Q: The target is a PadR family transcriptional regulator from Actinomycetes, and the binder is a nanobody.

Target sequence: MGKLLTEMLKGTLEGIVLAILSGRPAYGYEITAWLRDQGFSDIAEGTVYALLVRIERRGLVDVEKVPSEKGPPRKVYSLNAQGREYLEEFWRTWSFLAERLEQLREEGK

Starting nanobody, numbered sequentially: QLQLVESGGGLVQAGGSMRLSCAASRNIIDIQMGWHRQAPGKQRELVAKILEKLTLAADSVKGRFTISRDNTKNTVYLQMNSLKVEDTAVYYCAAYENLGKTPYWGQGTQVTVSS

Predicted starting complex, target first:
């Protein structure tokens, strides 16, 4: 992915991660893997990890620490009520932006 | 490769309770598991999902249905309480090994709630 996608992601990646969690609980590594599989191939694991830490501190997710046979415990995340409320606002904001951009594209025809 | 067999369905009166079971053919400890249902003439819809101890339930069943798992038996359960006629459906067990991939499905078990 190029520089343009990176710039556009700066404001939306948090919403994307919350949207993933709205459909199922997930391990952090699953979120990173899914993002890369969907074409966000330049996303660093550290970027997703830092974002998840921030989301947890803001009280948007519930977290369970799960023992691992080798290495540190894994965290499983699920979206809580506050997180669902924030995600709903994200979708409304995204819809507004998408409609404005589509109007601009059509007018330039 | 992963086989899922549901059991526990049947006929139950409205207001009653029922527990569904889903036996997996291998270890499911790290696997996202879930229940879906399909009522006559409707599309299959999510009922509940579980990963480790964290759960998600559809709004239509919150407070009435509880998903749980017993990893020693490779089994997932759906406890259904306060059953309503609209809960009548075929209930399918699902296993999601990877995000975004097609789940493995069981063959389903019929639940019929009579008034």

A: Every structure and outcome discussed here is a computational prediction, not an experimental measurement.

Q: What happens with T55N in the nanobody's CDR2 loop and L99D in CDR3?

A: Computed binding goes down sharply, and the mutant has no reliable pose. The binder's Thr55 only grazes target Pro25, but its Leu99 rests against target Ile20, Arg24, Glu30 and Trp34. Aspartate would bring a negative charge into a partly nonpolar site beside that glutamate, making it the likelier cause, though the mutations are not separated.

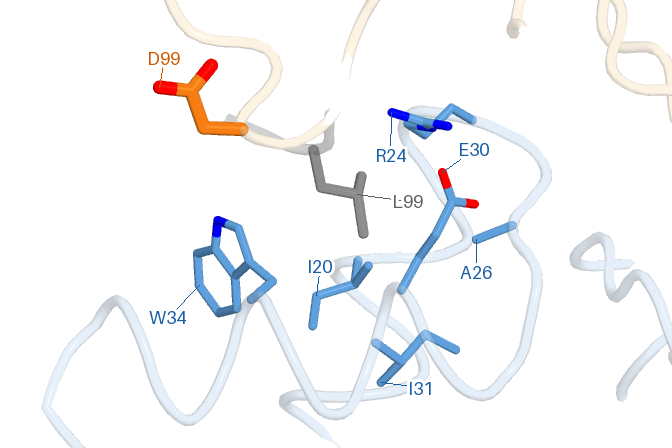
L99D laid onto the parent's pose, with the old side chain gray, the new one orange, and target residues including Ile20, Glu30 and Trp34 blue. Throughout, dashed lines are the polar contacts of just the one model drawn; the description keeps to bonds found in a majority of the models.

Q: And L99M alone?

A: Predicted affinity rises, and this mutant becomes the parent for what follows. Methionine meets the same target residues as leucine: Ile20, Arg24, Glu30 and Trp34. Its flexible, unbranched chain may settle among them more easily, but the contacts themselves do not explain the gain.

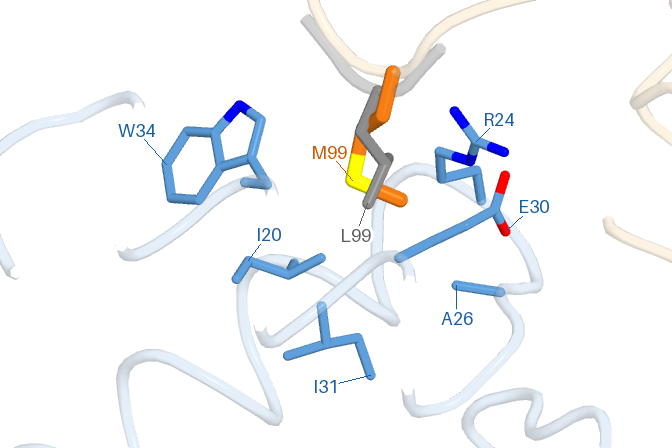
L99M beside target Ile20, Arg24, Glu30 and Trp34.

Q: What does L51A do in CDR2?

A: It brings a large predicted loss, with no dependable placement on the target. The parent's Leu51 lies against target Pro25, Ala26, Tyr27 and Val76, spanning a loop and a strand. Alanine's methyl group is probably too short to cover this nonpolar patch.

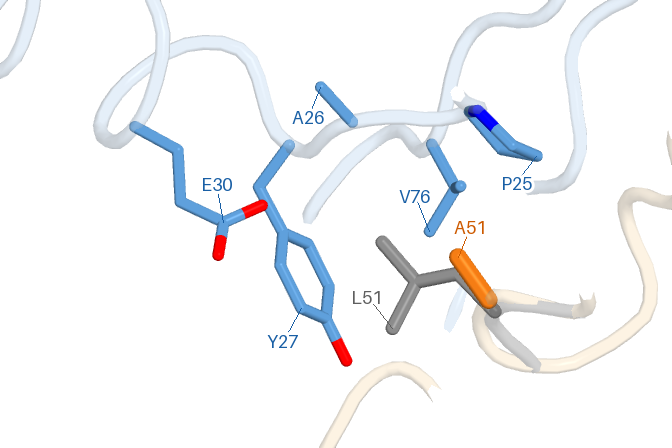
L51A overlaid on the parent's pose, near target Pro25, Ala26, Tyr27 and Val76.

Q: How about K49Q with L56W, both in CDR2?

A: Predicted affinity falls steeply, and the pose becomes uncertain. The binder's Lys49 hydrogen-bonds to the backbone of target Gly23 and leans on Arg24, while its Leu56 sits against the same glycine. Tryptophan may crowd this loop, or glutamine may miss the hydrogen bond; either could be responsible.

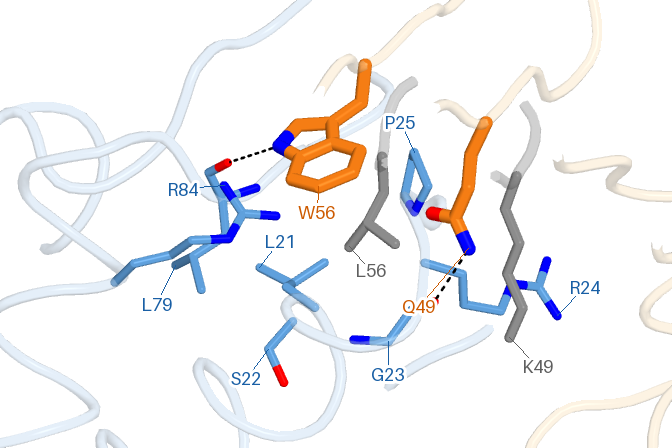
L56W and K49Q around target Ser22, Gly23, Arg24 and Pro25.

Q: What comes of Q32L in CDR1 and E52V in CDR2?

A: Computed binding is about the same, so the parent stays. The binder's Leu32 still touches target Arg24 but cannot make glutamine's hydrogen bond to the Pro25 backbone. Its Val52 keeps target Val66 and Val76 while losing Tyr27, and its Lys53 loses a backbone hydrogen bond to target Glu64. Removing the binder's negative charge near that glutamate may offset these losses.

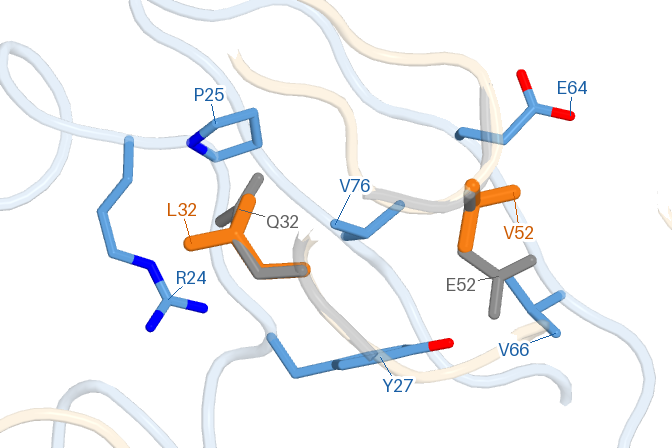
E52V and Q32L with target Arg24, Pro25, Tyr27, Glu64, Val66 and Val76.

Q: And K53R in CDR2 with M99F in CDR3?

A: Predicted affinity holds roughly level, and neither mutation is kept. The binder's Arg53 retains the hydrogen bond to target Glu64, reasonably enough, since it comes from the binder's backbone. Phenylanine at 99 touches target Ile20, Arg24, Glu30 and Trp34, just as methionine does.

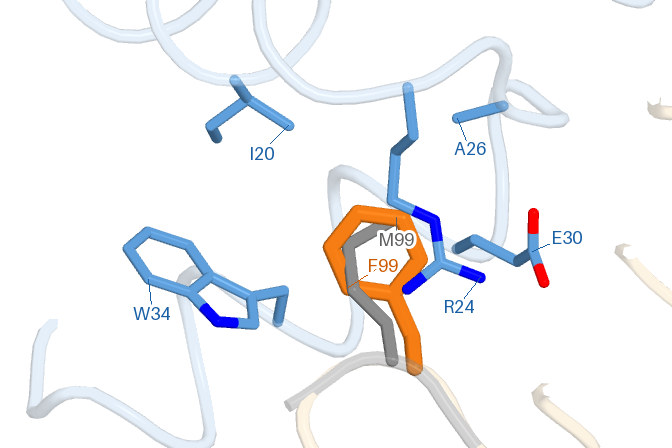
M99F among target Ile20, Arg24, Glu30 and Trp34.

Q: What if Q32L is paired with L54A in CDR2?

A: That gives a predicted gain, and both mutations enter the parent. The binder's Leu32 lies against target Arg24 and Pro25. Its Ala54 gives up leucine's broad contact with target residues including Val76, Tyr77 and Ser78, but keeps Pro25 and gains a backbone hydrogen bond to Glu64. The smaller side chain may let the backbone approach, although neither mutation is isolated. Meanwhile, binder Glu52 loses its hold on target Tyr27.

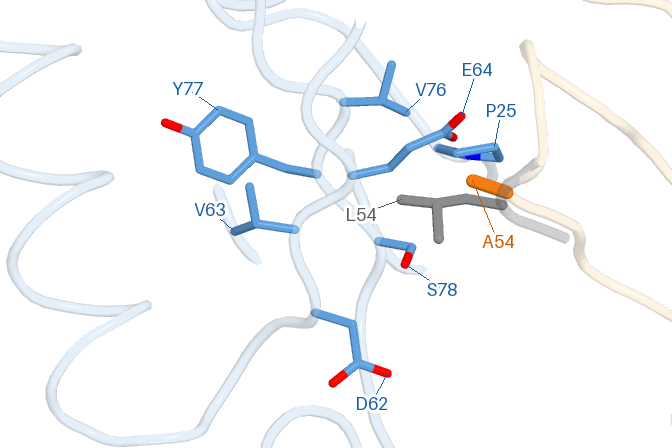
L54A facing target Pro25, Glu64, Val76, Tyr77 and Ser78.

Q: How do L56Q and M99L fare together?

A: They are expected to reduce affinity greatly. At binder position 56, leucine's contact with target Gly23 gives way to a hydrogen bond with the Arg24 backbone. The binder's Leu99 keeps target Glu30 and Trp34 but loses Ile20 and Arg24. The new bond apparently does not make up for the thinner packing.

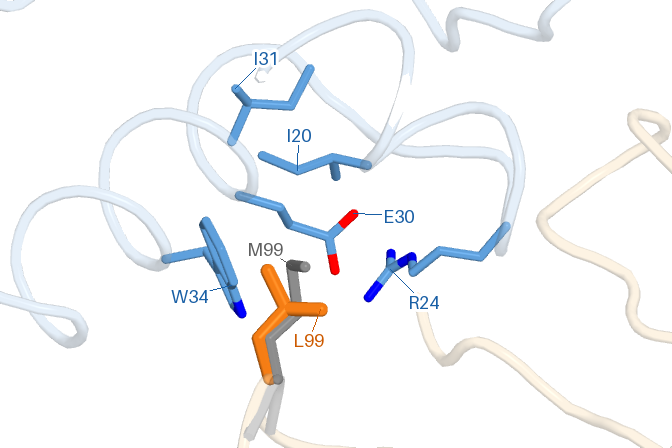
M99L next to target Ile20, Arg24, Glu30 and Trp34.

Q: What about L32F in CDR1?

A: Predicted affinity decreases sharply, and no trustworthy pose emerges. The parent's Leu32 fits against target Arg24 and Pro25. Phenylalanine is also nonpolar, so the trouble is probably the size and rigidity of its ring.

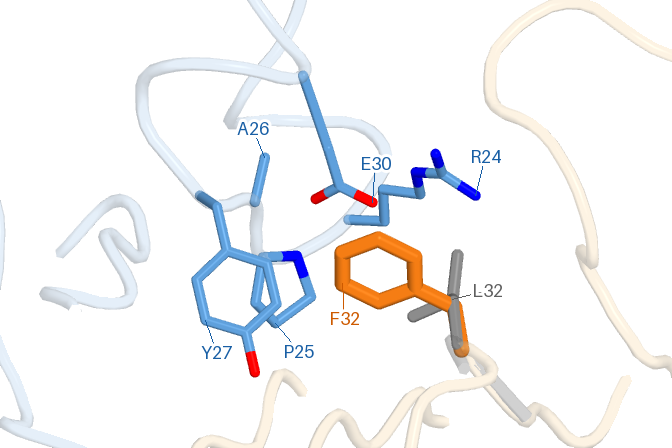
L32F beside target Arg24, Pro25, Ala26 and Tyr27.

Q: What follows from D30P in CDR1 with L51H and K53S in CDR2?

A: A large predicted loss follows, with the pose unresolved. The parent's Asp30 forms a salt bridge with target Arg74 and a hydrogen bond with Tyr27, neither of which proline's side chain can make. Histidine puts a polar ring at the nonpolar patch around target Pro25 and Val76, and serine offers less surface than lysine to target Glu64. Any of these could contribute.

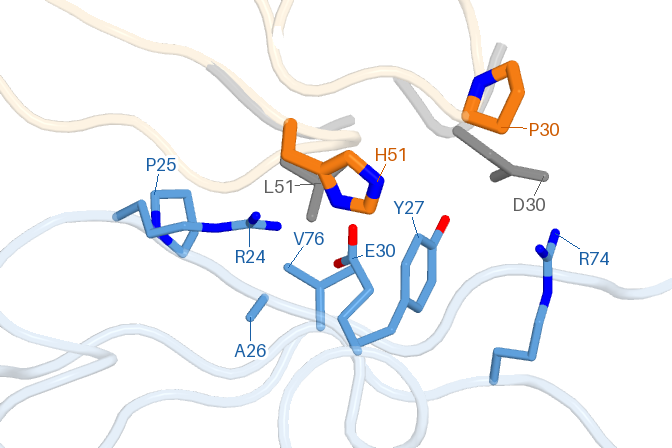
L51H and D30P laid onto the parent's pose, with target Pro25, Tyr27, Arg74 and Val76.

Q: And L51N by itself?

A: Computed binding goes far down, and the mutant cannot be placed with confidence. Asparagine is close to leucine in size, but its amide is costly to bury without hydrogen-bond partners. This suggests that target Pro25, Ala26, Tyr27 and Val76 call for a nonpolar surface as well as enough bulk.

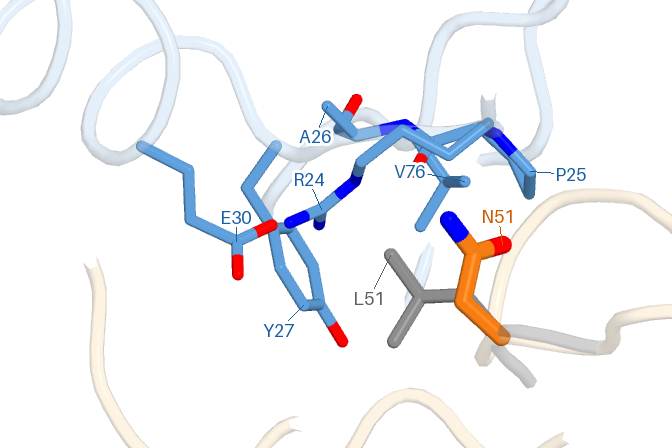
L51N overlaid on the parent's pose, against target Pro25, Ala26, Tyr27 and Val76.

Q: What happens with K49N in CDR2 plus Y96Q and M99L in CDR3?

A: Predicted affinity increases, making this the new parent. The binder's Asn49 preserves the hydrogen bond to the target's Gly23 backbone, and its Gln96 bonds to target Arg24, where tyrosine has no lasting contact. Its Leu99 keeps methionine's partners, adds target Ile31 and makes a backbone hydrogen bond to Glu30. Binder Glu52 also regains target Tyr27. The credit belongs to the combination.

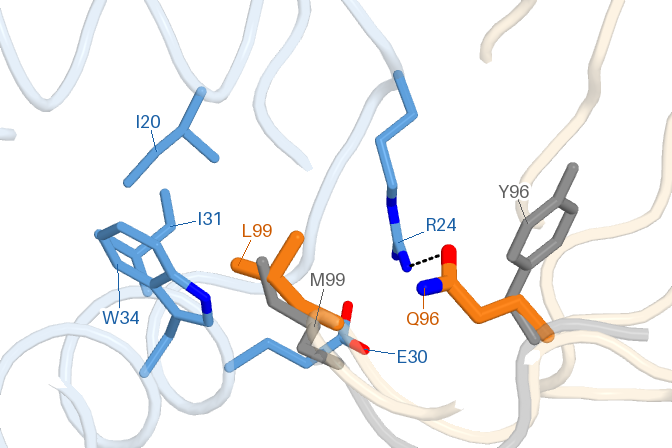
M99L and Y96Q with target Ile20, Arg24, Glu30, Ile31 and Trp34.

Q: How does the mutant with L32Y, L51Y and K53R do?

A: Its predicted affinity falls a long way, and its pose is unreliable. Bulky tyrosines replace the leucine against target Arg24 and the leucine on the patch around target Pro25 and Val76. Crowding is plausible, especially given L32F. K53R seems less suspect, having appeared in a neutral pair.

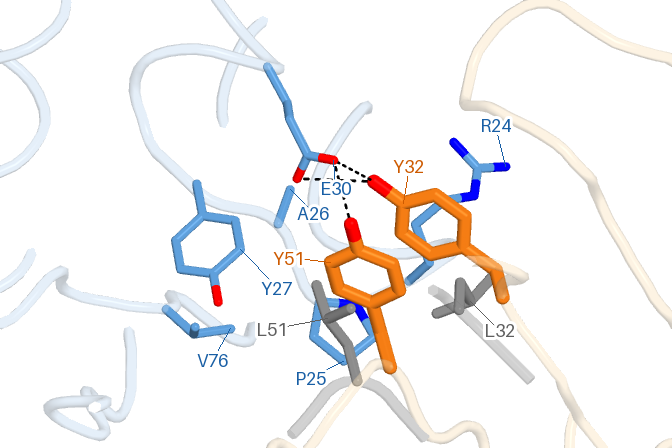
L51Y and L32Y near target Arg24, Pro25, Tyr27 and Val76.

Q: What does L99F do on its own?

A: Computed binding goes down. The ring reaches target Ala26 but loses Ile31 and the backbone hydrogen bond to Glu30, while binder Gln96 no longer bonds to target Arg24. Phenylalanine appears tolerated in the earlier pairing with K53R, so its cost may depend on the surrounding residues.

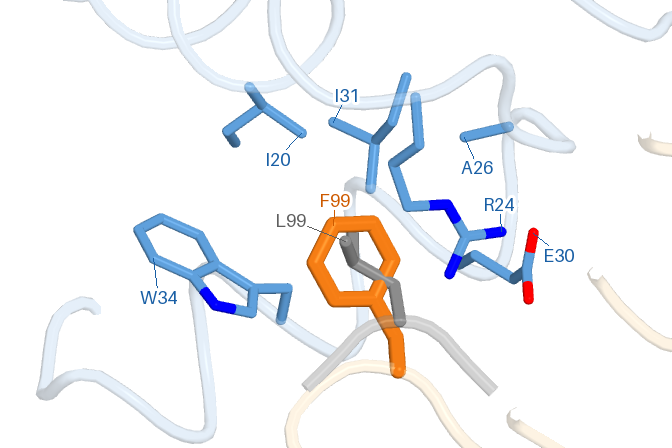
L99F among target Arg24, Ala26, Glu30, Ile31 and Trp34.

Q: And E97D with G100A, both in CDR3?

A: The predicted loss is large. Binder residue 97 only brushes target Glu30 either way. The binder's Gly100 skims target Trp34, whereas alanine meets Asp37, and binder Leu99 loses target Ile31. These modest shifts hardly explain so large a loss; perhaps the loop needs a backbone shape that glycine adopts more easily.

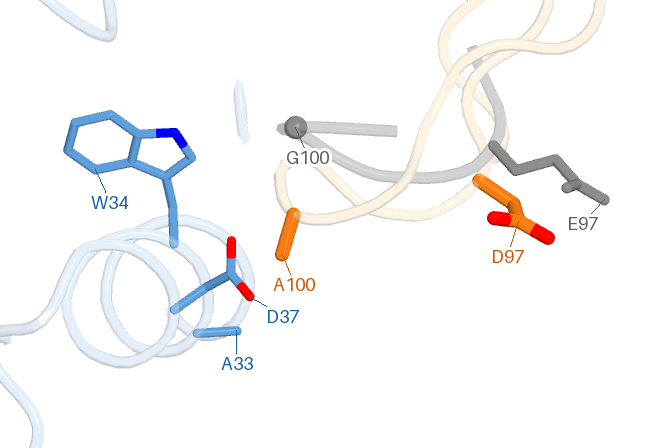
G100A and E97D near target Ala33, Trp34 and Asp37.

Q: What about I29P in CDR1 and E52L in CDR2?

A: This pair is expected to reduce affinity. The binder's Leu52 still touches target Tyr27, Val66 and Val76 and removes the repulsion with Glu64, but cannot hydrogen-bond to the tyrosine. Its Pro29 loses isoleucine's faint contact with that tyrosine and may distort CDR1. A new contact between binder Leu56 and target Ser22 apparently does not compensate.

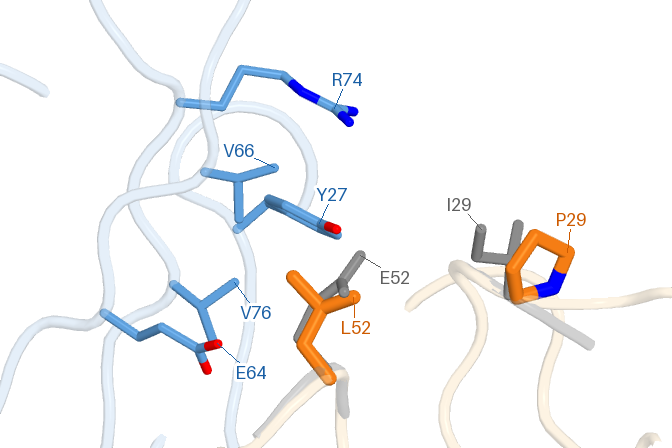
E52L and I29P with target Tyr27, Glu64, Val66 and Val76.

Q: How do L32N and G100E turn out?

A: Predicted affinity decreases. The binder's Asn32 stays against target Arg24, its Glu100 meets target Trp34 and Asp37, and its Glu52 no longer rests on target Tyr27. Placing a glutamate beside an aspartate could be unfavorable, as could making position 32 polar.

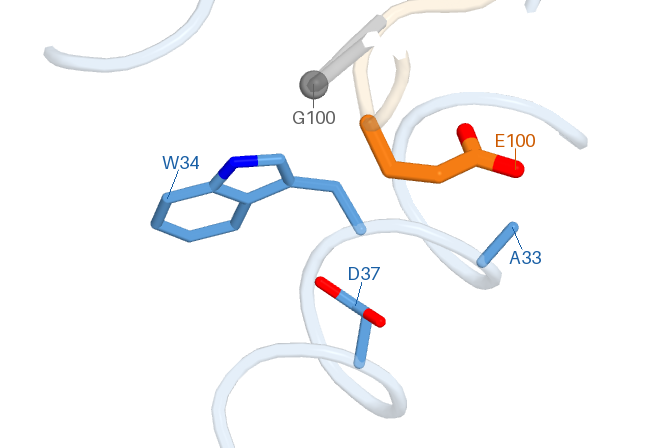
G100E beside target Ala33, Trp34 and Asp37.

Q: What is the result of N49K, L56N and L99F?

A: Computed binding goes down steeply. The binder's Lys49 scarcely reaches target Gly23 and Arg24, although its Asn56 hydrogen-bonds to the backbone of target Ser22 and Gly23. Its Phe99 gains target Ala26 but loses Ile20, Ile31 and the bond to Glu30, and its Glu52 parts from target Tyr27. L99F alone costs less, suggesting that the other mutations add to the loss.

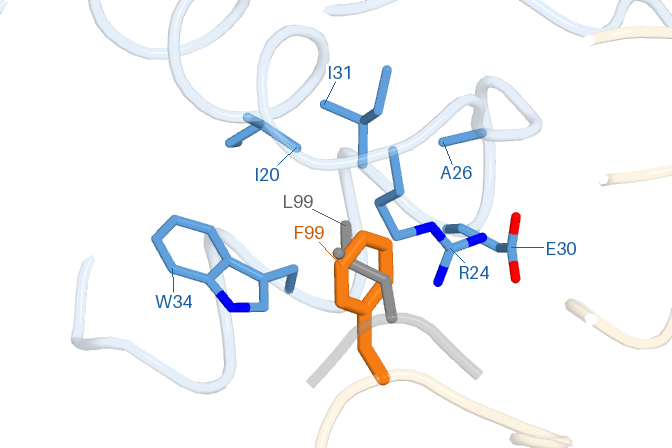
L99F with target Ile20, Arg24, Ala26, Glu30, Ile31 and Trp34.

Q: And L51F?

A: Predicted affinity falls sharply. Phenylalanine touches the same target residues as leucine, Pro25, Ala26, Tyr27 and Val76, while binder Glu52 stops lying against Tyr27. The contacts explain little of so large a drop, but the flat ring may suit this patch less well than a branched chain.

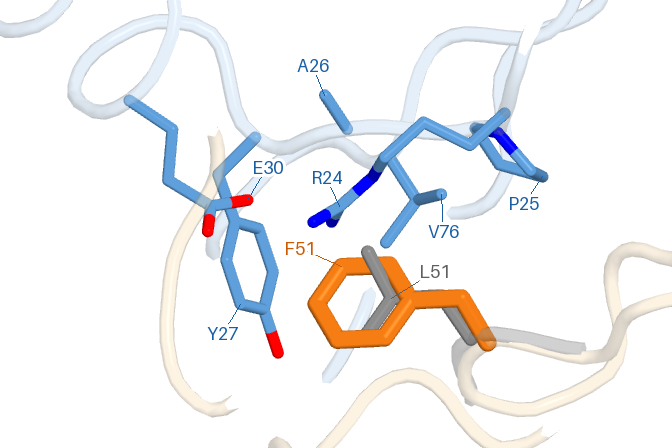
L51F against target Pro25, Ala26, Tyr27 and Val76.

Q: Which design is best overall?

A: It is the parent formed by K49N, Y96Q and M99L, which shows a large predicted gain over the start and a confidently modelled interface. Its net mutations are Q32L, K49N, L54A and Y96Q, since position 99 returns to leucine.

Final sequence: QLQLVESGGGLVQAGGSMRLSCAASRNIIDILMGWHRQAPGKQRELVANILEKATLAADSVKGRFTISRDNTKNTVYLQMNSLKVEDTAVYYCAAQENLGKTPYWGQGTQVTVSS

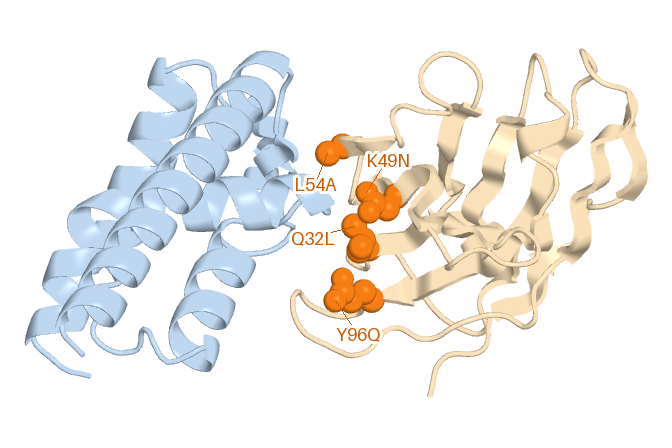
The whole final complex, with the target pale blue, the binder pale orange and side chains that differ from the start as orange spheres.

Q: What does this target want from a binder?

A: The predictions favor medium-sized nonpolar side chains around the target loop from Arg24 to Tyr27. The clearest case is binder Leu51, where alanine, asparagine and phenylalanine each bring a large predicted loss. Binder position 99 suits leucine or methionine against target Ile20, Arg24, Glu30 and Trp34, and position 32 suits leucine against target Arg24.

Around these, the favored design makes hydrogen bonds from binder Asn49 to the target's Gly23 backbone, from Gln96 to target Arg24, from Glu52 to target Tyr27, and from the backbones of Lys53 and a small Ala54 to target Glu64.

The predictions argue against aromatic rings at binder positions 32 and 51, and at 99 in the best design. Less certainly, because the evidence comes from combined mutations, they favor keeping the binder's Asp30, Leu56 and Gly100, and avoiding proline at 29 or 30 and negative charge at 99 or 100.